# Tuning a minibinder against 5-formyltetrahydrofolate cyclo-ligase

A loop tryptophan, two positions from a phenylalanine, marks this site on the target, 5-formyltetrahydrofolate cyclo-ligase from Bacillota. The binder was a 65-residue design with two helices. All structures and binding effects here are a model's informed guesses, not measurements.

Target sequence: MAKDELRRRLKQERRAVPEALREEWDQALCEHLTGWEVYREAKRCMTYLAFAWEINTWPLVKRMWKDGKEVYVPVTRPGRRLVPLLFGPDTKLAKAPFGMEEPVDSPELHPGELDLVIVPGLAFSPEGYRIGFGGGYYDRFLPQAGGVSVGVCYSQFIQPLPVEPWDVPVEYLCTELGIRRKQFPSEEITP

Starting binder: SNEEYYNKNVKIGDEIMTVIMAIEQILASGKLGKKERKEIERLVKEYRKLDRKEDKVLKEWNASQ

In silico complex, binder last:
Amino acid sequence: MAKDELRRRLKQERRAVPEALREEWDQALCEHLTGWEVYREAKRCMTYLAFAWEINTWPLVKRMWKDGKEVYVPVTRPGRRLVPLLFGPDTKLAKAPFGMEEPVDSPELHPGELDLVIVPGLAFSPEGYRIGFGGGYYDRFLPQAGGVSVGVCYSQFIQPLPVEPWDVPVEYLCTELGIRRKQFPSEEITP
Amino acid sequence: SNEEYYNKNVKIGDEIMTVIMAIEQILASGKLGKKERKEIERLVKEYRKLDRKEDKVLKEWNASQ
Repeated sequence: MAKDELRRRLKQERRAVPEALREEWDQALCEHLTGWEVYREAKRCMTYLAFAWEINTWPLVKRMWKDGKEVYVPVTRPGRRLVPLLFGPDTKLAKAPFGMEEPVDSPELHPGELDLVIVPGLAFSPEGYRIGFGGGYYDRFLPQAGGVSVGVCYSQFIQPLPVEPWDVPVEYLCTELGIRRKQFPSEEITP
Repeated sequence: SNEEYYNKNVKIGDEIMTVIMAIEQILASGKLGKKERKEIERLVKEYRKLDRKEDKVLKEWNASQ
């Protein structure tokens, strides 16, 4: 199946998840992430701000502020680049395309200074490859990023995916069922 | 509140994604006759209306910070 057709099918499936289940699973994801040793040790965390039926990261951001984390949000720049901008409790937001928000008058961070990157996607493979909305923004970003990367996804959207030479896998996957390291070609991660 | 803002943003976002997916489906058909072009124009107008609604929600949130 071509990636564009797969994206279209996945978008429809994501919209079909009942709101009550999304609320339950989003809470479970937040609990898994905030209870994770990598999160507890991280100081500079990057997370997207949820839009539409994306996994809701707003409770996670609030928890990160409470835990004393520096929170950075991705902002698009020309050349399909993502730049982390500081997002504090008093930071105002400006609108970006498709309901994305970006901090107003906030400092940029060099991606190499991040400790933890929370990565969205429509689906992830067990090996950590993702399919997103297109454009390859995280594939360009992740090689520059410091720290640990974790893809967030409901468990039903973990599936085999087509992989291109330029695709960059995340190191961990977080679902409503917990956090697991990506699979390696020579090893089984599950029991 | 953060919860109130999220709830409004989610509803608008779902409507925006519905409009975008409808446009993508027409384009993927490979057929762009008069009927299809007129439907795309209607969908673009709907997108612009939703975009303005989001501007209002964001302005309200910024004012509450």

Each step made replacements in the parent, the best design so far. Replaced residues are always the binder's, and the residues they contact are the target's.

## Step 1: M21→S, E24→D, D55→W

On the first helix, M21 packed against the target's K11, Q12 and R15, and E24 formed a salt bridge with K11. On the second, D55 paired with K95. These mutations were predicted to compromise affinity. The variant could not be placed reliably, leaving the cause unclear.

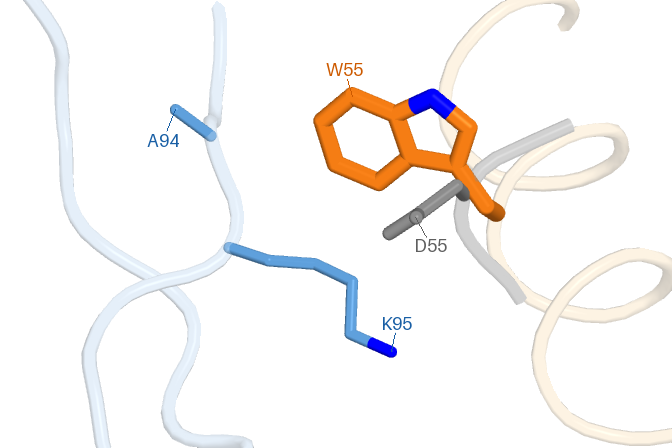
D55→W beside the target's A94 and K95, with the old side chain gray, the new one orange and target residues blue. Each close-up shows one of several predicted models, with close polar atoms joined by dashes; a bond that most other predictions lack is treated as absent in the text.

## Step 2: T18→V, E54→Y

T18 hydrogen-bonded to the target's R15, while E54 lay against K95 and G99, near the like-charged E101. The predicted effect on binding was positive, and both replacements were kept. V18 packed on R15; Y54 reached F51 and hydrogen-bonded to E101. Trading repulsion for aromatic packing plausibly helped, though neither replacement was tested alone.

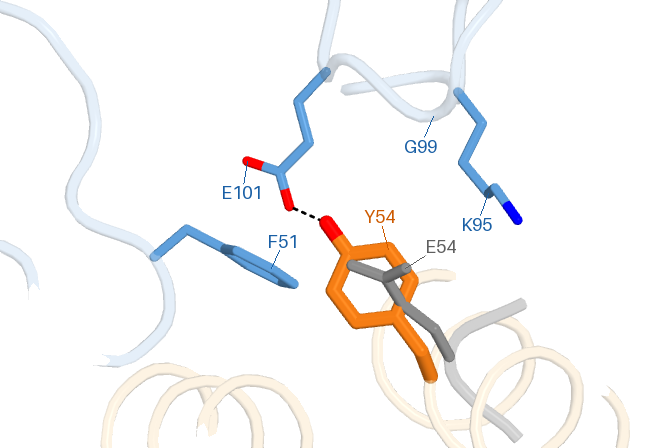
E54→Y with the target's F51, K95, G99 and E101.

## Step 3: V10→R

V10, on the first helix, only grazed the target's A52. We would expect this variant to bind more strongly than the parent, and it was carried forward. R10 packed on A52 and formed a salt bridge with E19, which apparently outweighed its closeness to the positive R22.

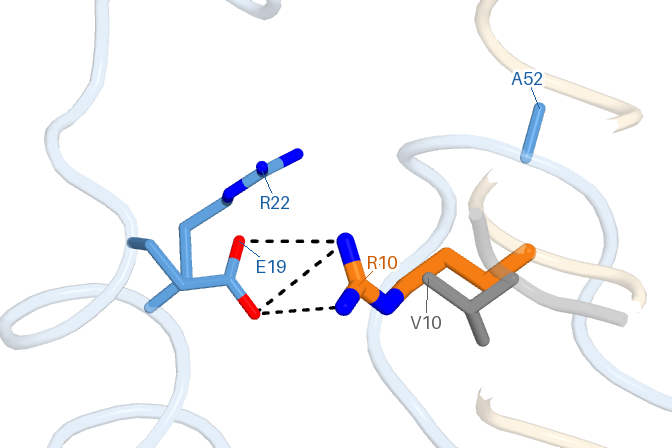
V10→R with the target's E19, R22 and A52.

## Step 4: D14→Y, Y54→E, L58→M

D14 touched the target's A52 and bonded to W53's backbone. Y54 lay among F51, K95, G99 and E101, and L58 covered L93, A94 and K95. Predicted affinity was severely compromised. Y14 and M58 still packed, but E54 lost F51 and again brought negative charge near E101, a likely contributor.

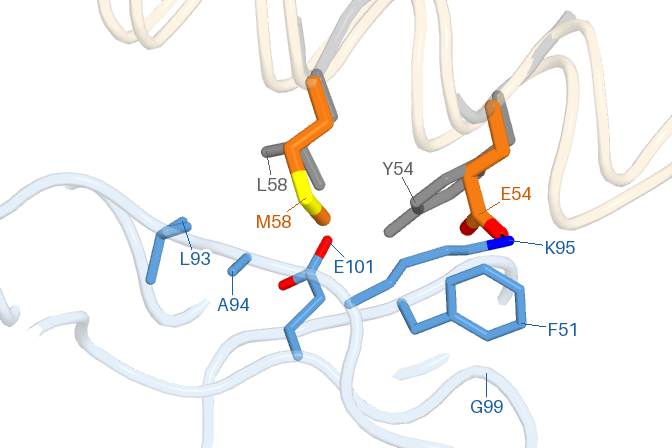
Y54→E and L58→M with the target's F51, L93, K95 and E101.

## Step 5: E24→M

E24 formed a salt bridge with the target's K11. The mutation was predicted to weaken affinity sharply. M24 found no steady partner, and the binder's M21 slipped off Q12. This lone replacement suggested that the charge pair anchored this end of the interface.

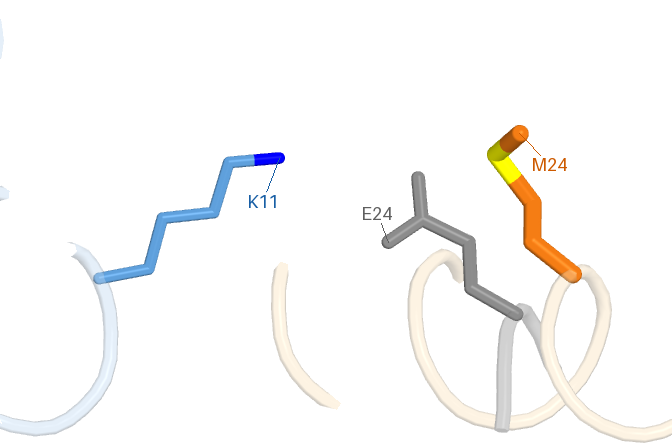
E24→M beside the target's K11.

## Step 6: G13→F, Y54→R

G13 scarcely reached the target's F51 and A52, while Y54 packed on F51 and bonded to G99 and E101. The modelled effect on binding was negative. F13 contacted F51, A52 and G99, but R54 gave up F51 and E101. Crowding at 13 or losing the tyrosine could have been responsible.

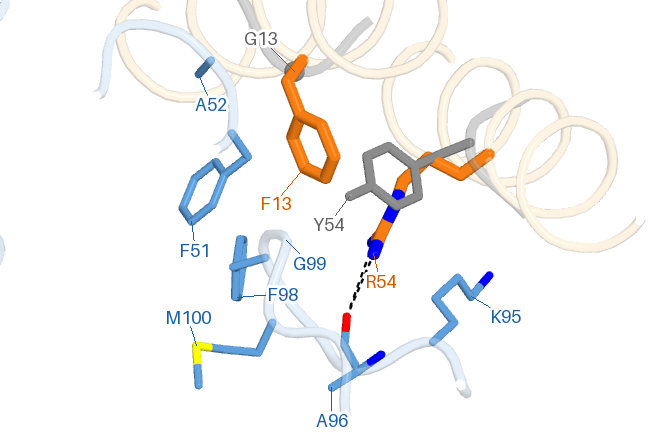
Y54→R and G13→F near the target's F51, A52, K95 and G99.

## Step 7: Y6→D, Y54→K, D55→E

Y6 rested on the target's N56 and W58, Y54 spanned F51 and E101, and D55 touched K95. We would expect weaker binding than the parent's. D6, K54 and E55 formed salt bridges with K62, E101 and K95, respectively. These apparently could not make up for the lost aromatic packing.

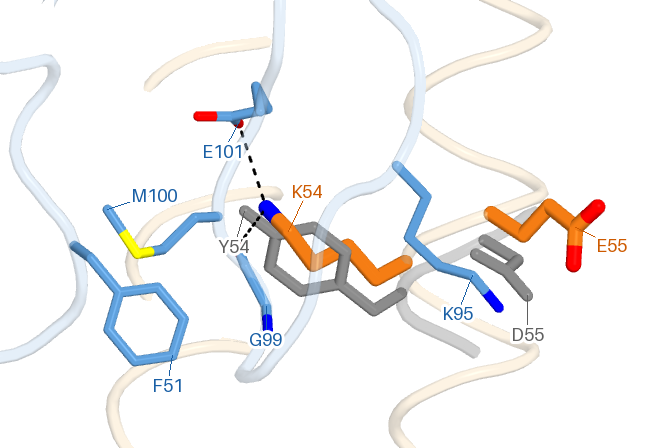
Y54→K and D55→E with the target's F51, K95 and E101.

## Step 8: Y5→N, G13→L, D14→L

Y5 touched the target's W58 and bonded to E101, G13 skimmed F51 and A52, and D14 bonded to W53's backbone. Predicted affinity fell steeply. No dependable binding arrangement emerged, so the loss could not be traced to particular contacts.

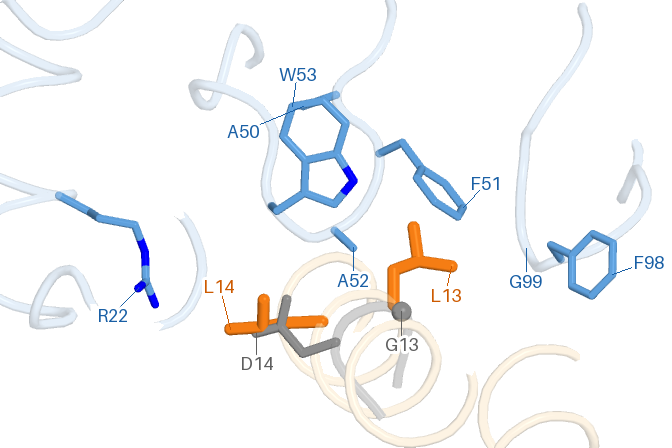
D14→L and G13→L near the target's F51, A52 and W53.

## Step 9: D14→W, D51→Q, D55→E

D14 met the target's A52 and W53; D51 formed a salt bridge with K95, which D55 also touched. These mutations were predicted to spare affinity, and the parent stayed. W14 spread across R15, R22, A52 and W53, while E55 took over the bridge from Q51. Gains and losses may have cancelled.

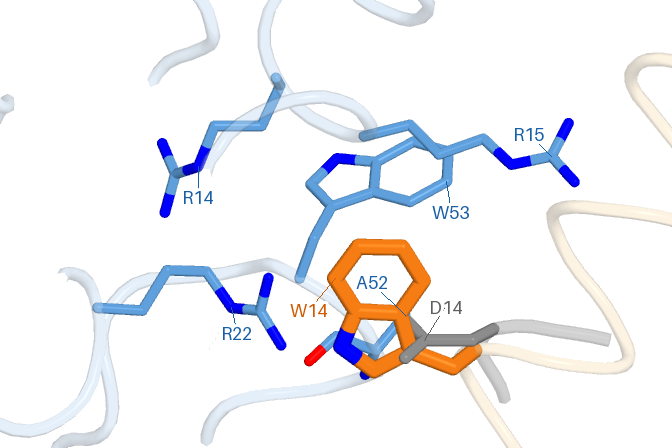
D14→W with the target's R15, R22, A52 and W53.

## Step 10: G13→W, Y54→R

G13 lay just within reach of the target's F51 and A52, and Y54 contacted F51, K95, G99 and E101. The computed effect on binding was negative. W13 added packing, and R54 paired with E101 but lost F51 and approached the like-charged K95. As in step 6, the binder's D14 lost its bond to W53's backbone, hinting that bulk at 13 disturbed its neighbour.

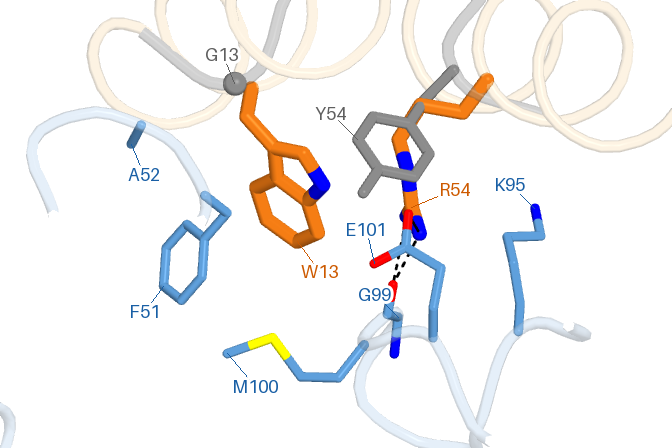
Y54→R and G13→W with the target's F51, A52, K95 and E101.

## Step 11: Y6→F, N62→E

Y6 packed on the target's N56 and W58. Near the binder's end, N62 hydrogen-bonded to K92 and L93's backbone. We would expect far weaker binding than the parent's. F6 kept only W58, and E62 lost the hydrogen bonds, so the missing tyrosine hydroxyl, asparagine amide or both may have mattered.

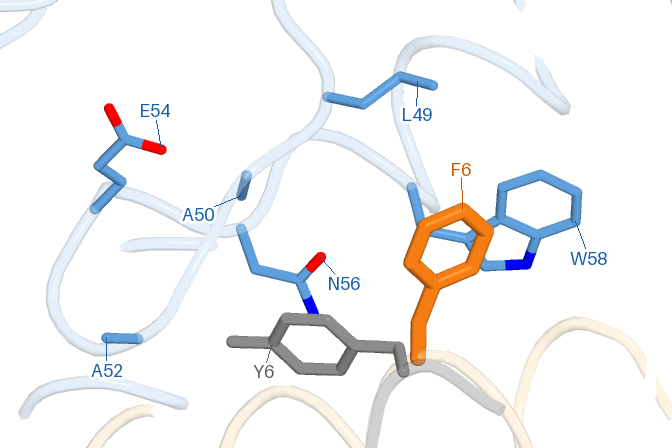
Y6→F near the target's A50, N56 and W58.

## Step 12: V18→Y, W61→Q

V18 lay against the target's R15, and W61 against F87 and L93. Predicted affinity was compromised. Y18 still touched R15, but Q61 left F87 and hardly reached L93. A smaller, polar side chain probably covered this hydrophobic patch poorly.

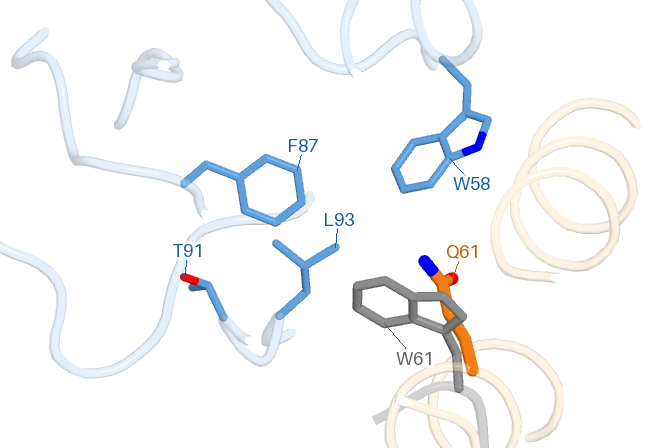
W61→Q with the target's W58, F87 and L93.

## Step 13: Y6→T, L58→V

Y6 contacted the target's N56 and W58, and L58 stretched across L93, A94 and K95. The mutations were predicted to reduce affinity. T6 retained only W58 and V58 only L93, suggesting that these shorter side chains lacked reach.

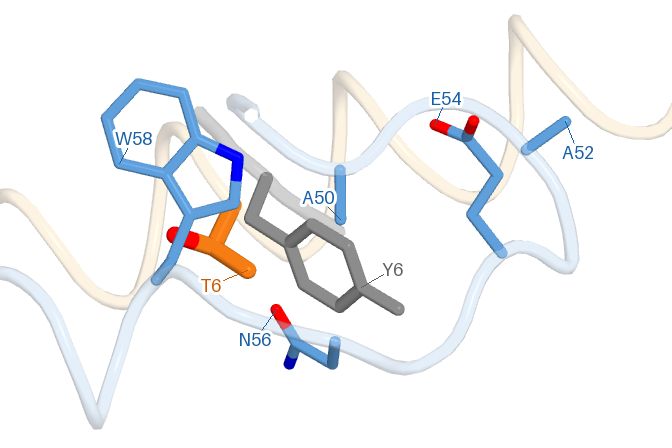
Y6→T near the target's A50, N56 and W58.

## Step 14: D14→E, R42→K

D14 touched the target's A52 and bonded to W53's backbone; R42, on the second helix, had no steady partner. The predicted effect on binding was positive, and both were kept. The longer E14 formed a salt bridge with R22 and packed on A52 and W53. It was the likelier cause, since K42 stayed out of contact.

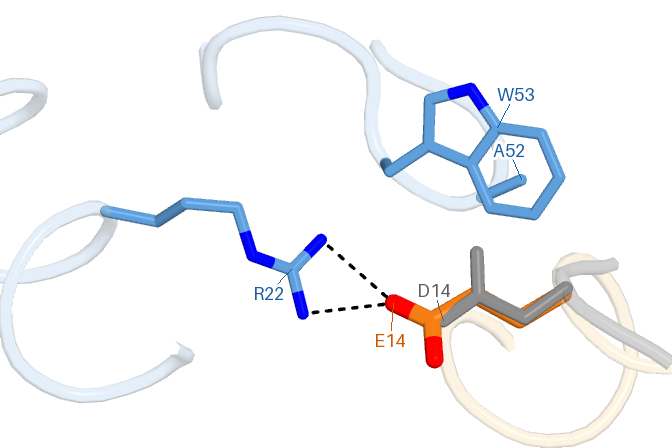
D14→E with the target's R22, A52 and W53.

## Step 15: R10→Y, Q25→D, D51→Q

R10 paired with the target's E19, Q25 brushed R8, and D51 paired with K95. We would expect much weaker binding than the parent's. Y10 packed on R22, A52 and W53, and D25 bridged to R8, but Q51 only hydrogen-bonded to K95. Losing the original charge pairs may have outweighed the gains; unlike step 9, no E55 compensated.

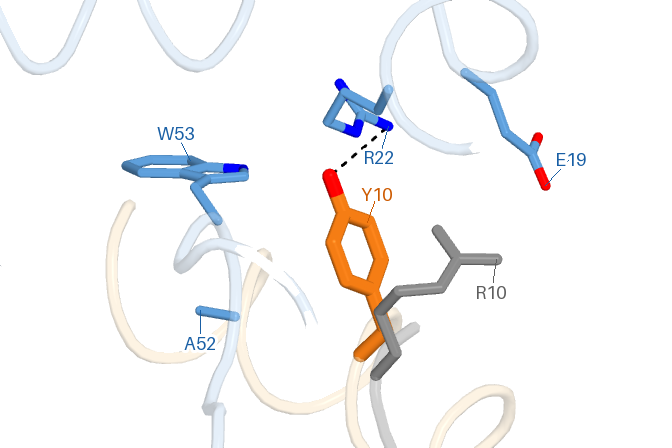
R10→Y with the target's E19, R22, A52 and W53.

## Step 16: G13→A, N62→H

G13 sat lightly by the target's F51 and A52, while N62 bonded to K92 and L93. Predicted affinity was badly compromised. A13 packed on F51 and A52, and H62 kept L93 but lost K92. Either a tight fit at 13 or a looser hold at 62 could explain the drop.

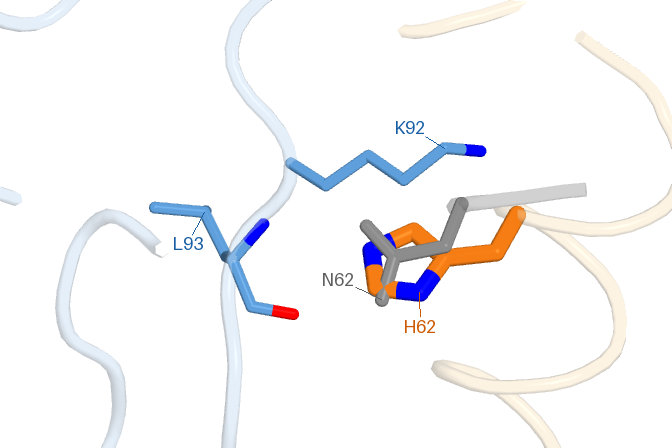
N62→H with the target's K92 and L93.

## Step 17: N9→L, Q25→K, Y47→F

N9, Q25 and Y47 made only glancing contact with the target's E101, R8 and F98, respectively. These mutations were predicted to boost affinity, and all were kept. F47 packed on F98, while L9 and K25 had no steady partners. Contacts also shifted nearby, with the binder's E3 bridging to K62 and Y5 leaving W58 and E101. The new aromatic pairing may have helped, but was not isolated.

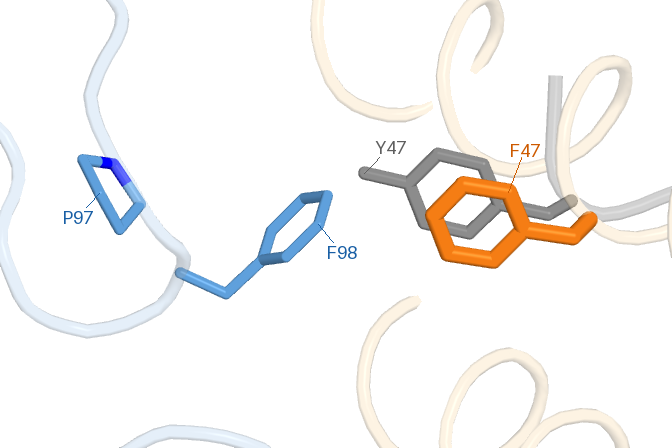
Y47→F with the target's P97 and F98.

## Step 18: R10→K

In this parent, R10 packed on the target's A50 and N56 and no longer paired with E19. The predicted effect on binding was neutral, so the parent stayed. K10 kept that packing and added backbone bonds to the target's A52 and E54. Either long, positive side chain seemed to fit.

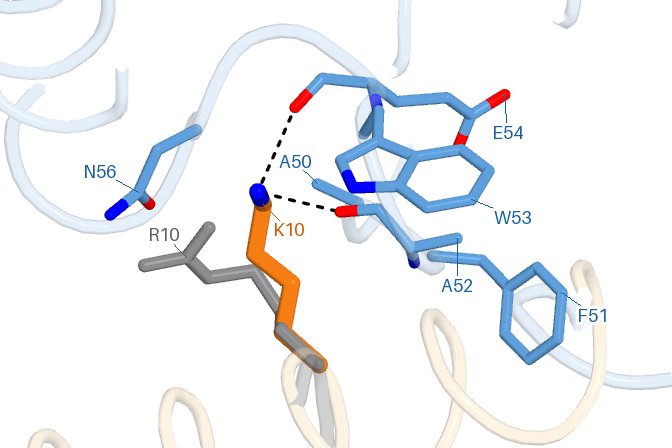
R10→K with the target's A50, A52, E54 and N56.

## The final design

The best design came from step 17 and carried N9→L, V10→R, D14→E, T18→V, Q25→K, R42→K, Y47→F and E54→Y. It was predicted to bind far better than the start, with a confidently modelled interface.

Final binder: SNEEYYNKLRKIGEEIMVVIMAIEKILASGKLGKKERKEIEKLVKEFRKLDRKYDKVLKEWNASQ

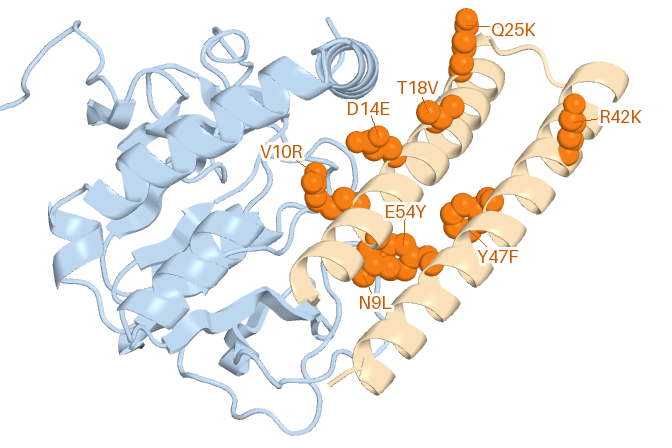
The final complex, with the target pale blue, the binder pale orange and side chains that differ from the start as orange spheres.

## What this target wants

The predictions favored hydrophobic cover for the target's F51, W53 and F98, supplied by the binder's I16, M17, V18, M21, F47 and Y54. Tyrosine at 54 also offered a hydrogen bond to the target's E101. The binder's Y6 lay on W58, while L58 and W61 covered L93 and N62 bonded to its backbone.

Around this core, the predictions favored acidic binder residues facing the target's positive charges: E24 for K11, E14 for R22, and an acid at 51 or 55 for K95. Arginine or lysine suited binder position 10.

Losing the charge at 24 was the clearest thing to avoid. Variants also fared worse when they enlarged G13, put a charge at 54, shrank Y6, L58 or W61, or replaced N62, although those changes always came with other replacements.